The target was the tRNA threonylcarbamoyladenosine biosynthesis protein TsaE from Caldicellulosiruptor.

Target sequence: MKDLISYSYDETLSIGYKIGKNLFKGAIVTLHGDLGSGKTALARGIAKAFSIDDISSPTFTIFHIYDGKLPVYHFDIYRIEEDDLEDIGYEEYFYNDGVTLIEWADKLKRLYPKECLRIVIEKLDSNVRKIILEGIGDKYKRIEDVVEKDEDFGD

Starting nanobody, numbered sequentially along the chain: QLQLVESGGGLVQPGGSLRLSCEASGSIDGILYTAWYRQAPGKQRELVAWILNNGIINYADSVKGRFTISRDNAKNTVYLQMNSLRPEDTAIYYCAARREVEDGSEKHWGKGTPVTVSS

Every structure and binding outcome described here was computed, and none was measured.

The first mutant combined E100L and V101I in the binder's CDR3, and in silico it looked like a wash. Position 100 traded its salt bridge with target R79 for nonpolar contact with target F60, while I101 kept the backbone hydrogen bond to R79. Binder K107 also gained salt bridges to target D84 and D87. Gains and losses may have cancelled, and the starting design was retained.

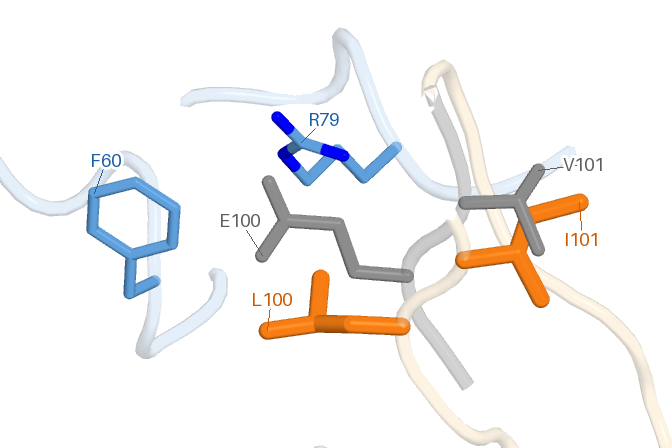
E100L and V101I beside target F60 and R79, with old side chains in gray, new ones in orange and target residues in blue. These views use one predicted model apiece and draw its polar contacts as dashes; only those that persist from model to model count as bonds in the text.

The prediction for Y33R in CDR1 was a large loss of binding. The tyrosine had rested against target I62 and D84 and hydrogen-bonded to D84. The mutant could not be placed reliably on the target, so no new contacts could explain the loss, but a nearby acid was evidently not enough to favor arginine. The edit was dropped.

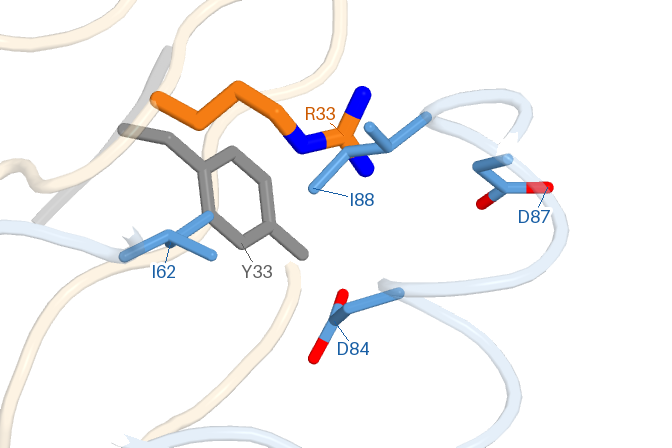
Y33R with target I62, D84, D87 and I88.

With Y33M and E100M, predicted binding improved over the starting design. M33 gave up the hydrogen bond to target D84 but touched I62, D84 and I88, while M100 exchanged the salt bridge for a place against target F60 and R79. Flexible, nonpolar methionine plausibly suited these partly hydrophobic surfaces, although neither edit could be credited alone. Both were carried forward.

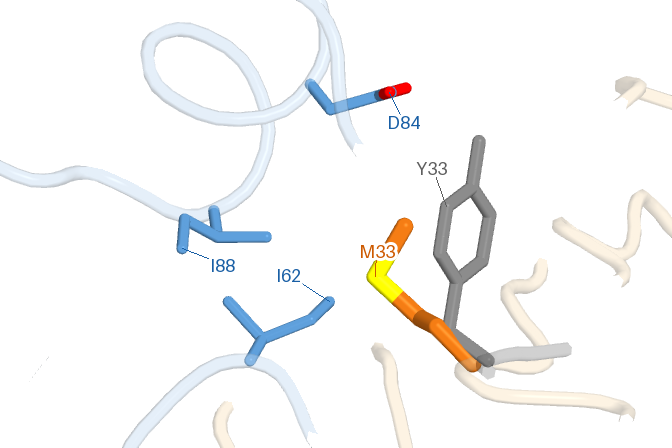
Y33M with target I62, D84 and I88.

The mutant carrying I56F in CDR2 and M100A was predicted to bind less tightly than the best design so far. F56 met the same target residues as the isoleucine, F63 and I65, whereas the short A100 kept target R79 but no longer reached F60. Uncovering that ring was a possible cause, though the edits were not separated. Neither was kept.

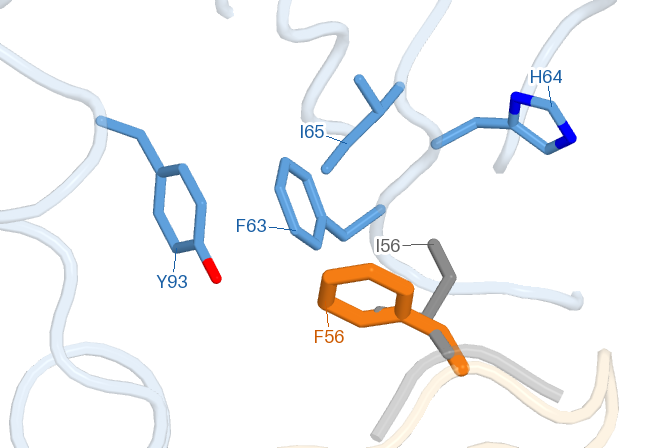
I56F with target F63, H64, I65 and Y93.

With W50I in CDR2, the modelled binder appeared to outbind the best design so far. The tryptophan had contacted target F63 and I88 and hydrogen-bonded to the I88 backbone, whereas isoleucine lay against D87 and I88. Binder L52 and N58 now reached target I88 too, and N58 gained a hydrogen bond to the backbone of target D87 while losing one to E92. The smaller side chain may have let its neighbors settle closer. W50I was adopted.

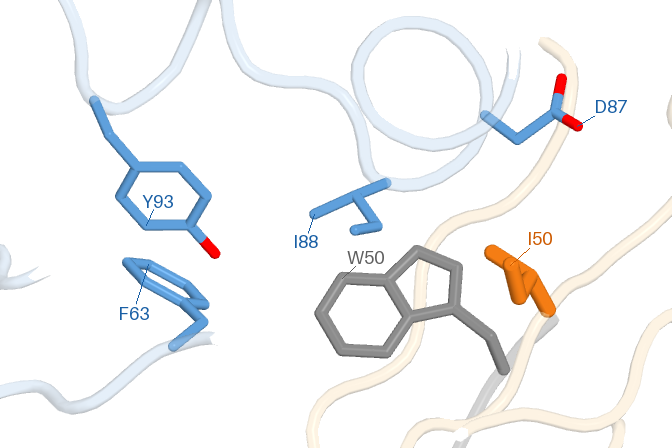
W50I with target F63, D87, I88 and Y93.

For predicted binding, I56W with R98Y was strongly detrimental. W56 added target Y93 to its contacts with F63 and I65. In CDR3, Y98 replaced the salt bridge to target D84 with a hydrogen bond and lost touch with I80. The missing charge was a plausible cause, but the bulk of tryptophan could also have contributed. Both edits were discarded.

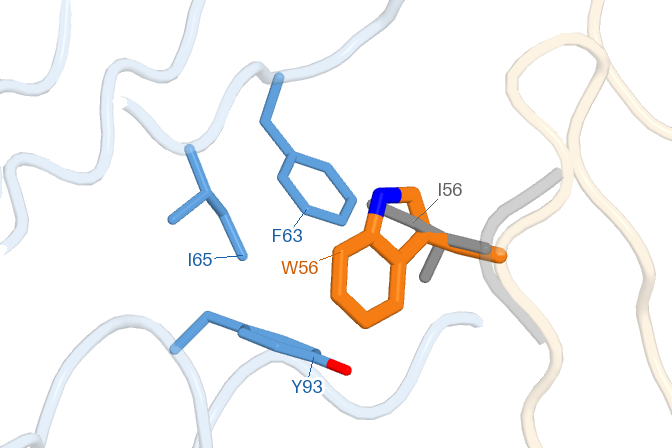
I56W with target F63, I65 and Y93.

Checked in silico, M33Q with E102W looked like a major downgrade. In the best design so far, M33 lay against target I62, I80 and D84. Glutamine hydrogen-bonded to D84 but left both isoleucines, while position 102 only grazed target R79 before and after. This suggested, without isolating it, a cost from lost nonpolar contact at position 33. The pair was set aside.

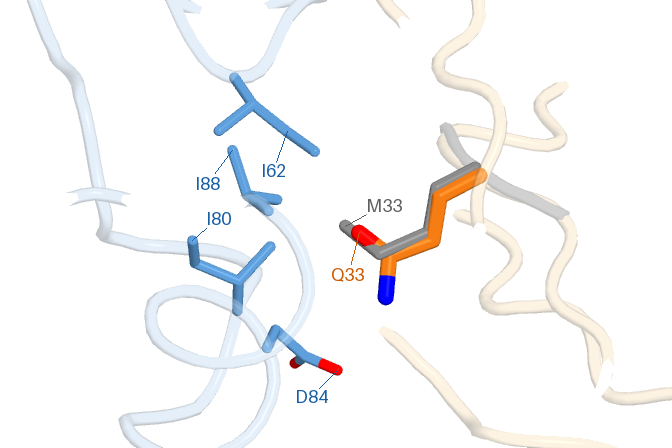
M33Q with target I62, I80, D84 and I88.

The computed verdict on M33N with N58K was a large loss. The short, polar N33 lost target I80 and scarcely reached I62 and D84. In CDR2, K58 gave up the hydrogen bond to the backbone of target D87 for a salt bridge to E92 and a hydrogen bond to Y93, and binder I50 parted from target I88. The new polar contacts apparently could not repay these losses, and neither edit was retained.

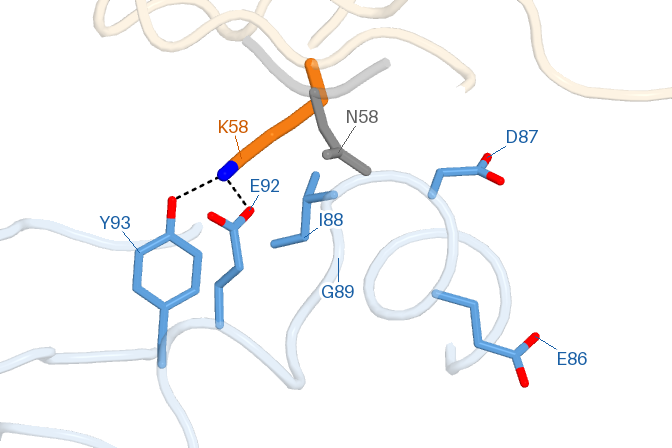
N58K with target D87, I88, E92 and Y93.

After L32M in CDR1, predicted binding held steady. Methionine touched target I62 and R79 just as leucine had, suggesting that either medium-sized nonpolar side chain could serve. Leucine stayed.

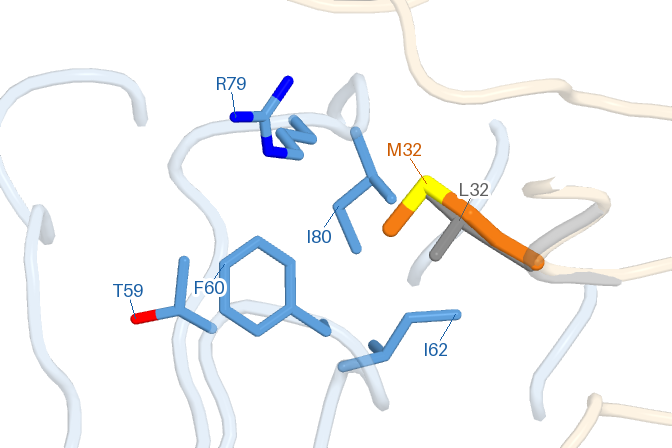
L32M with target F60, I62 and R79.

The L52V mutant was expected to bind about as tightly as the best design so far. The shorter valine in CDR2 kept target I88 but lost F63, and binder L32 drew away from target R79. These contacts seemed dispensable here, but trimming the side chain brought no advantage, and L52 remained.

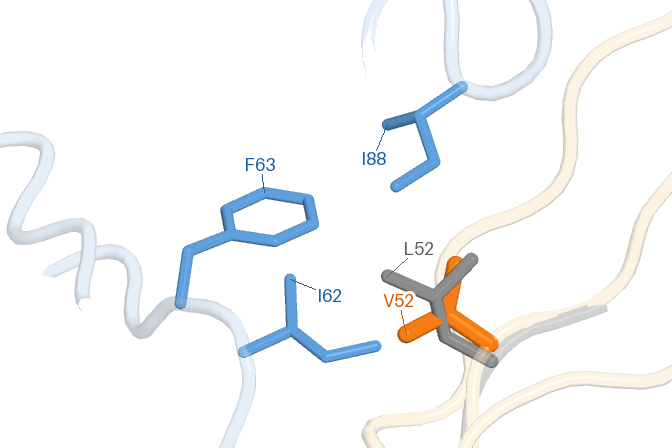
L52V with target I62, F63 and I88.

With L52Y in place, the binder was predicted to fall far short of the best design so far. Tyrosine kept target F63 and I88, added I62 and hydrogen-bonded to the I88 backbone, while binder I50 lost its contact with I88. The richer contacts did not explain the result, though the large ring may have crowded a site that accepted leucine or valine. The edit was rejected.

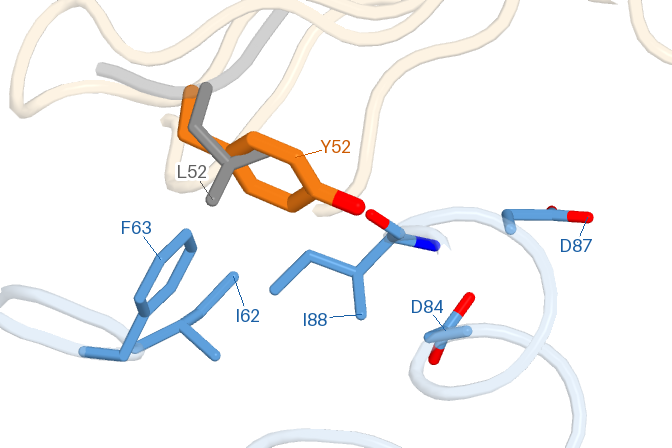
L52Y with target I62, F63, D87 and I88.

As far as modelled binding went, M33L with N58I was detrimental. L33 kept target I62 but lost I80 and D84, and I58 still touched target I88 but could not hydrogen-bond to the D87 backbone. Binder R98 also lost close packing against target I80 and D84, as did binder L52 against target I88. Either leucine's branched shape or the missing amide might have loosened the fit, and both edits were dropped.

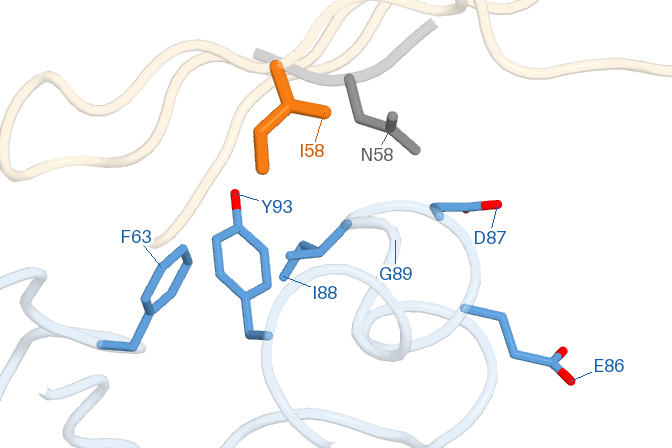
N58I with target D87, I88, G89 and Y93.

Tested computationally, I56F with V101T looked like an upgrade. F56 kept target F63 and exchanged I65 for I88 and Y93, while T101 preserved the backbone hydrogen bond to target R79. Binder N58 gained a hydrogen bond to the backbone of target I88, although binder I50 and L52 lost contact with target I88 and F63, respectively.

The phenyl ring now had different partners from those in the earlier I56F mutant, which had carried W50 and A100. Its seat between aromatic target residues offered a reasonable explanation, but a contribution from threonine could not be excluded. Both edits were carried forward.

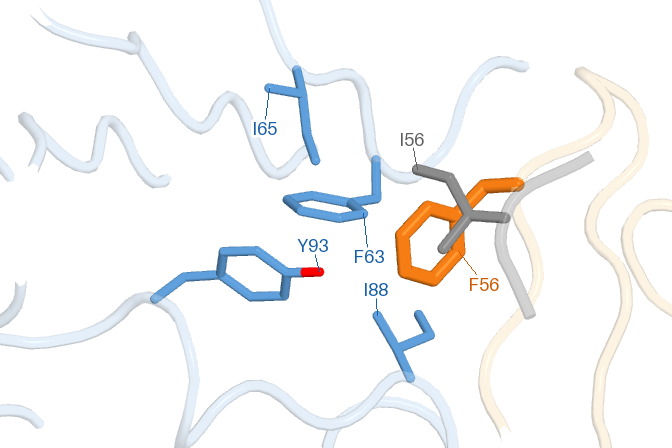
I56F with target F63, I65, I88 and Y93.

The binding prediction for G104N in CDR3 was no change. Asparagine made the same backbone hydrogen bond to target R79 as glycine, an interaction that needed no side chain. G104 was retained.

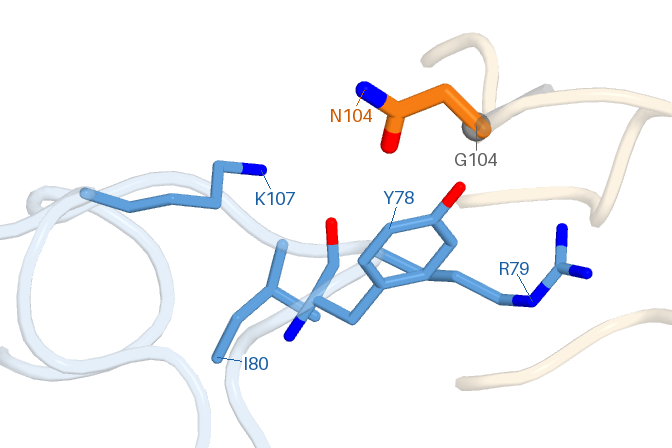
G104N with target Y78, R79, I80 and K107.

When L52Y was tried again, now alongside F56 and T101, predicted binding deteriorated sharply. Leucine had touched only target I88, and tyrosine added I62 and F63. However, binder I50 lost target D87, binder F56 shifted from target I88 to I65, and binder L32 lost target R79. Once more the ring seemed to make its contacts at its neighbors' expense, and leucine stayed.

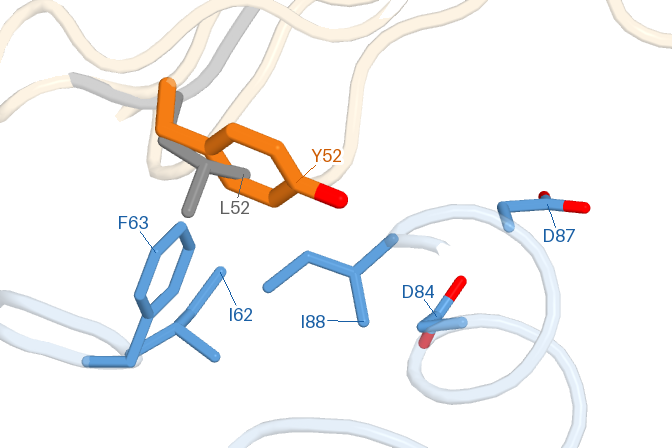
L52Y with target I62, F63, D84, D87 and I88.

The G104Y mutant was computed to bind about as tightly as the best design so far. Tyrosine kept the backbone hydrogen bond to target R79, spread across target Y78, R79, E81 and K107, and hydrogen-bonded to the target's E81, K107 and I80 backbone. The contacts did not explain why so much added surface brought no benefit. The edit was not adopted.

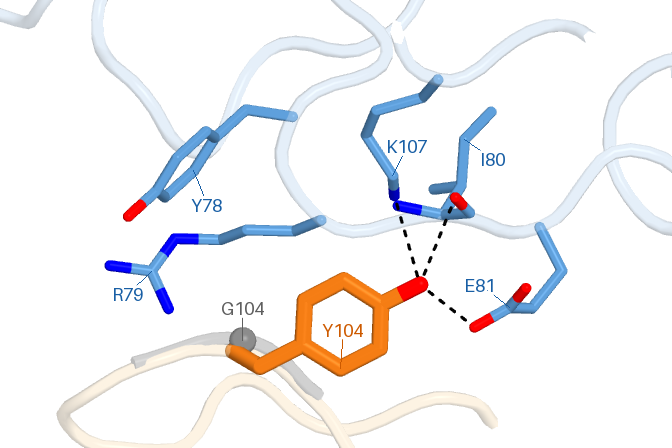
G104Y with target Y78, R79, I80, E81 and K107.

With M33Y restoring the original residue, the modelled binder appeared to match the best design so far. By this stage M33 touched only target D84, and tyrosine kept that contact and added a hydrogen bond. Methionine was therefore not essential in this setting, which cautioned against assigning the earlier joint gain to Y33M alone. M33 stayed.

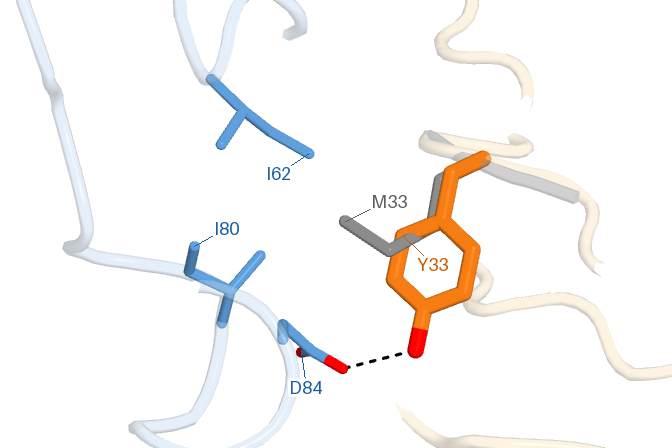
M33Y with target I62, I80 and D84.

In terms of predicted affinity, R98S with S105G in CDR3 was severely detrimental. S98 lost the salt bridge to target D84 and the contact with I80, while G105 lost the hydrogen bond to the backbone of target R79. As with R98Y, removing the arginine accompanied a large loss, but again a second edit could have shared the blame. Neither was kept.

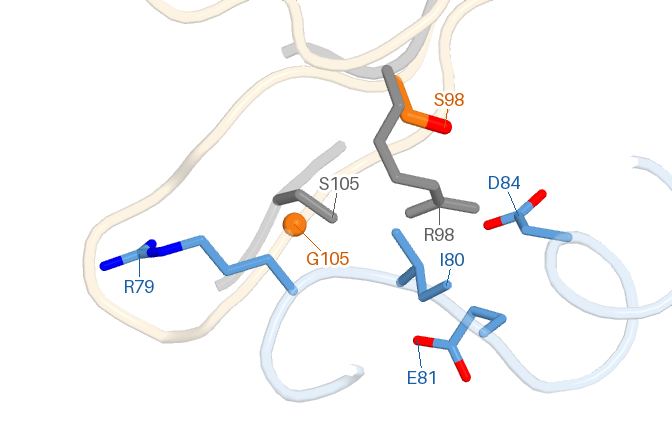
R98S and S105G with target R79, I80, E81 and D84.

The best design overall carried Y33M, W50I, I56F, E100M and V101T. It was predicted to bind far better than the starting nanobody, and its interface was modelled with confidence.

Final sequence: QLQLVESGGGLVQPGGSLRLSCEASGSIDGILMTAWYRQAPGKQRELVAIILNNGFINYADSVKGRFTISRDNAKNTVYLQMNSLRPEDTAIYYCAARRMTEDGSEKHWGKGTPVTVSS

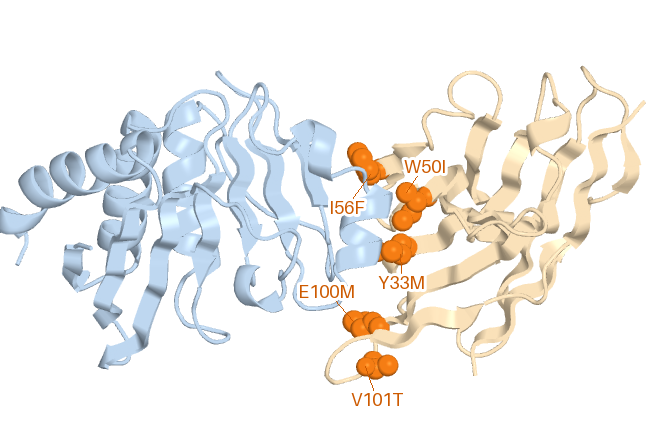
The whole final complex, with the target in pale blue, the binder in pale orange and the side chains that differ from the start as orange spheres.

The predictions favored a binder that covered target F63, D87, I88 and Y93 with well-sized nonpolar side chains from CDR2. Isoleucine in place of tryptophan at binder position 50 was the only gain traced to a single edit. Position 52 suited leucine or valine, and phenylalanine at 56 accompanied a gain when it reached target I88 and Y93. Elsewhere on the binder, position 33 accepted methionine or tyrosine, position 32 accepted leucine or methionine, and methionine at 100 spanned target F60 and R79.

The favored designs also kept a set of polar contacts: binder R98 paired with target D84, binder N58 bonded to the target backbone at D87 and I88, and binder S105 bonded to the backbone of target R79. Binder Y37, N53 and N54 supplied further hydrogen bonds but were never varied. Binder positions 101 and 104 held target R79 through their backbones and tolerated several side chains.

The clearest things to avoid in the binder were arginine at 33 and tyrosine at 52. On the weaker evidence of paired edits, the predictions also disfavored replacing R98 or N58, shrinking M100 to alanine, and placing glutamine, asparagine or leucine at 33. Added contacts alone did not ensure better predicted binding, particularly when neighboring residues lost their own.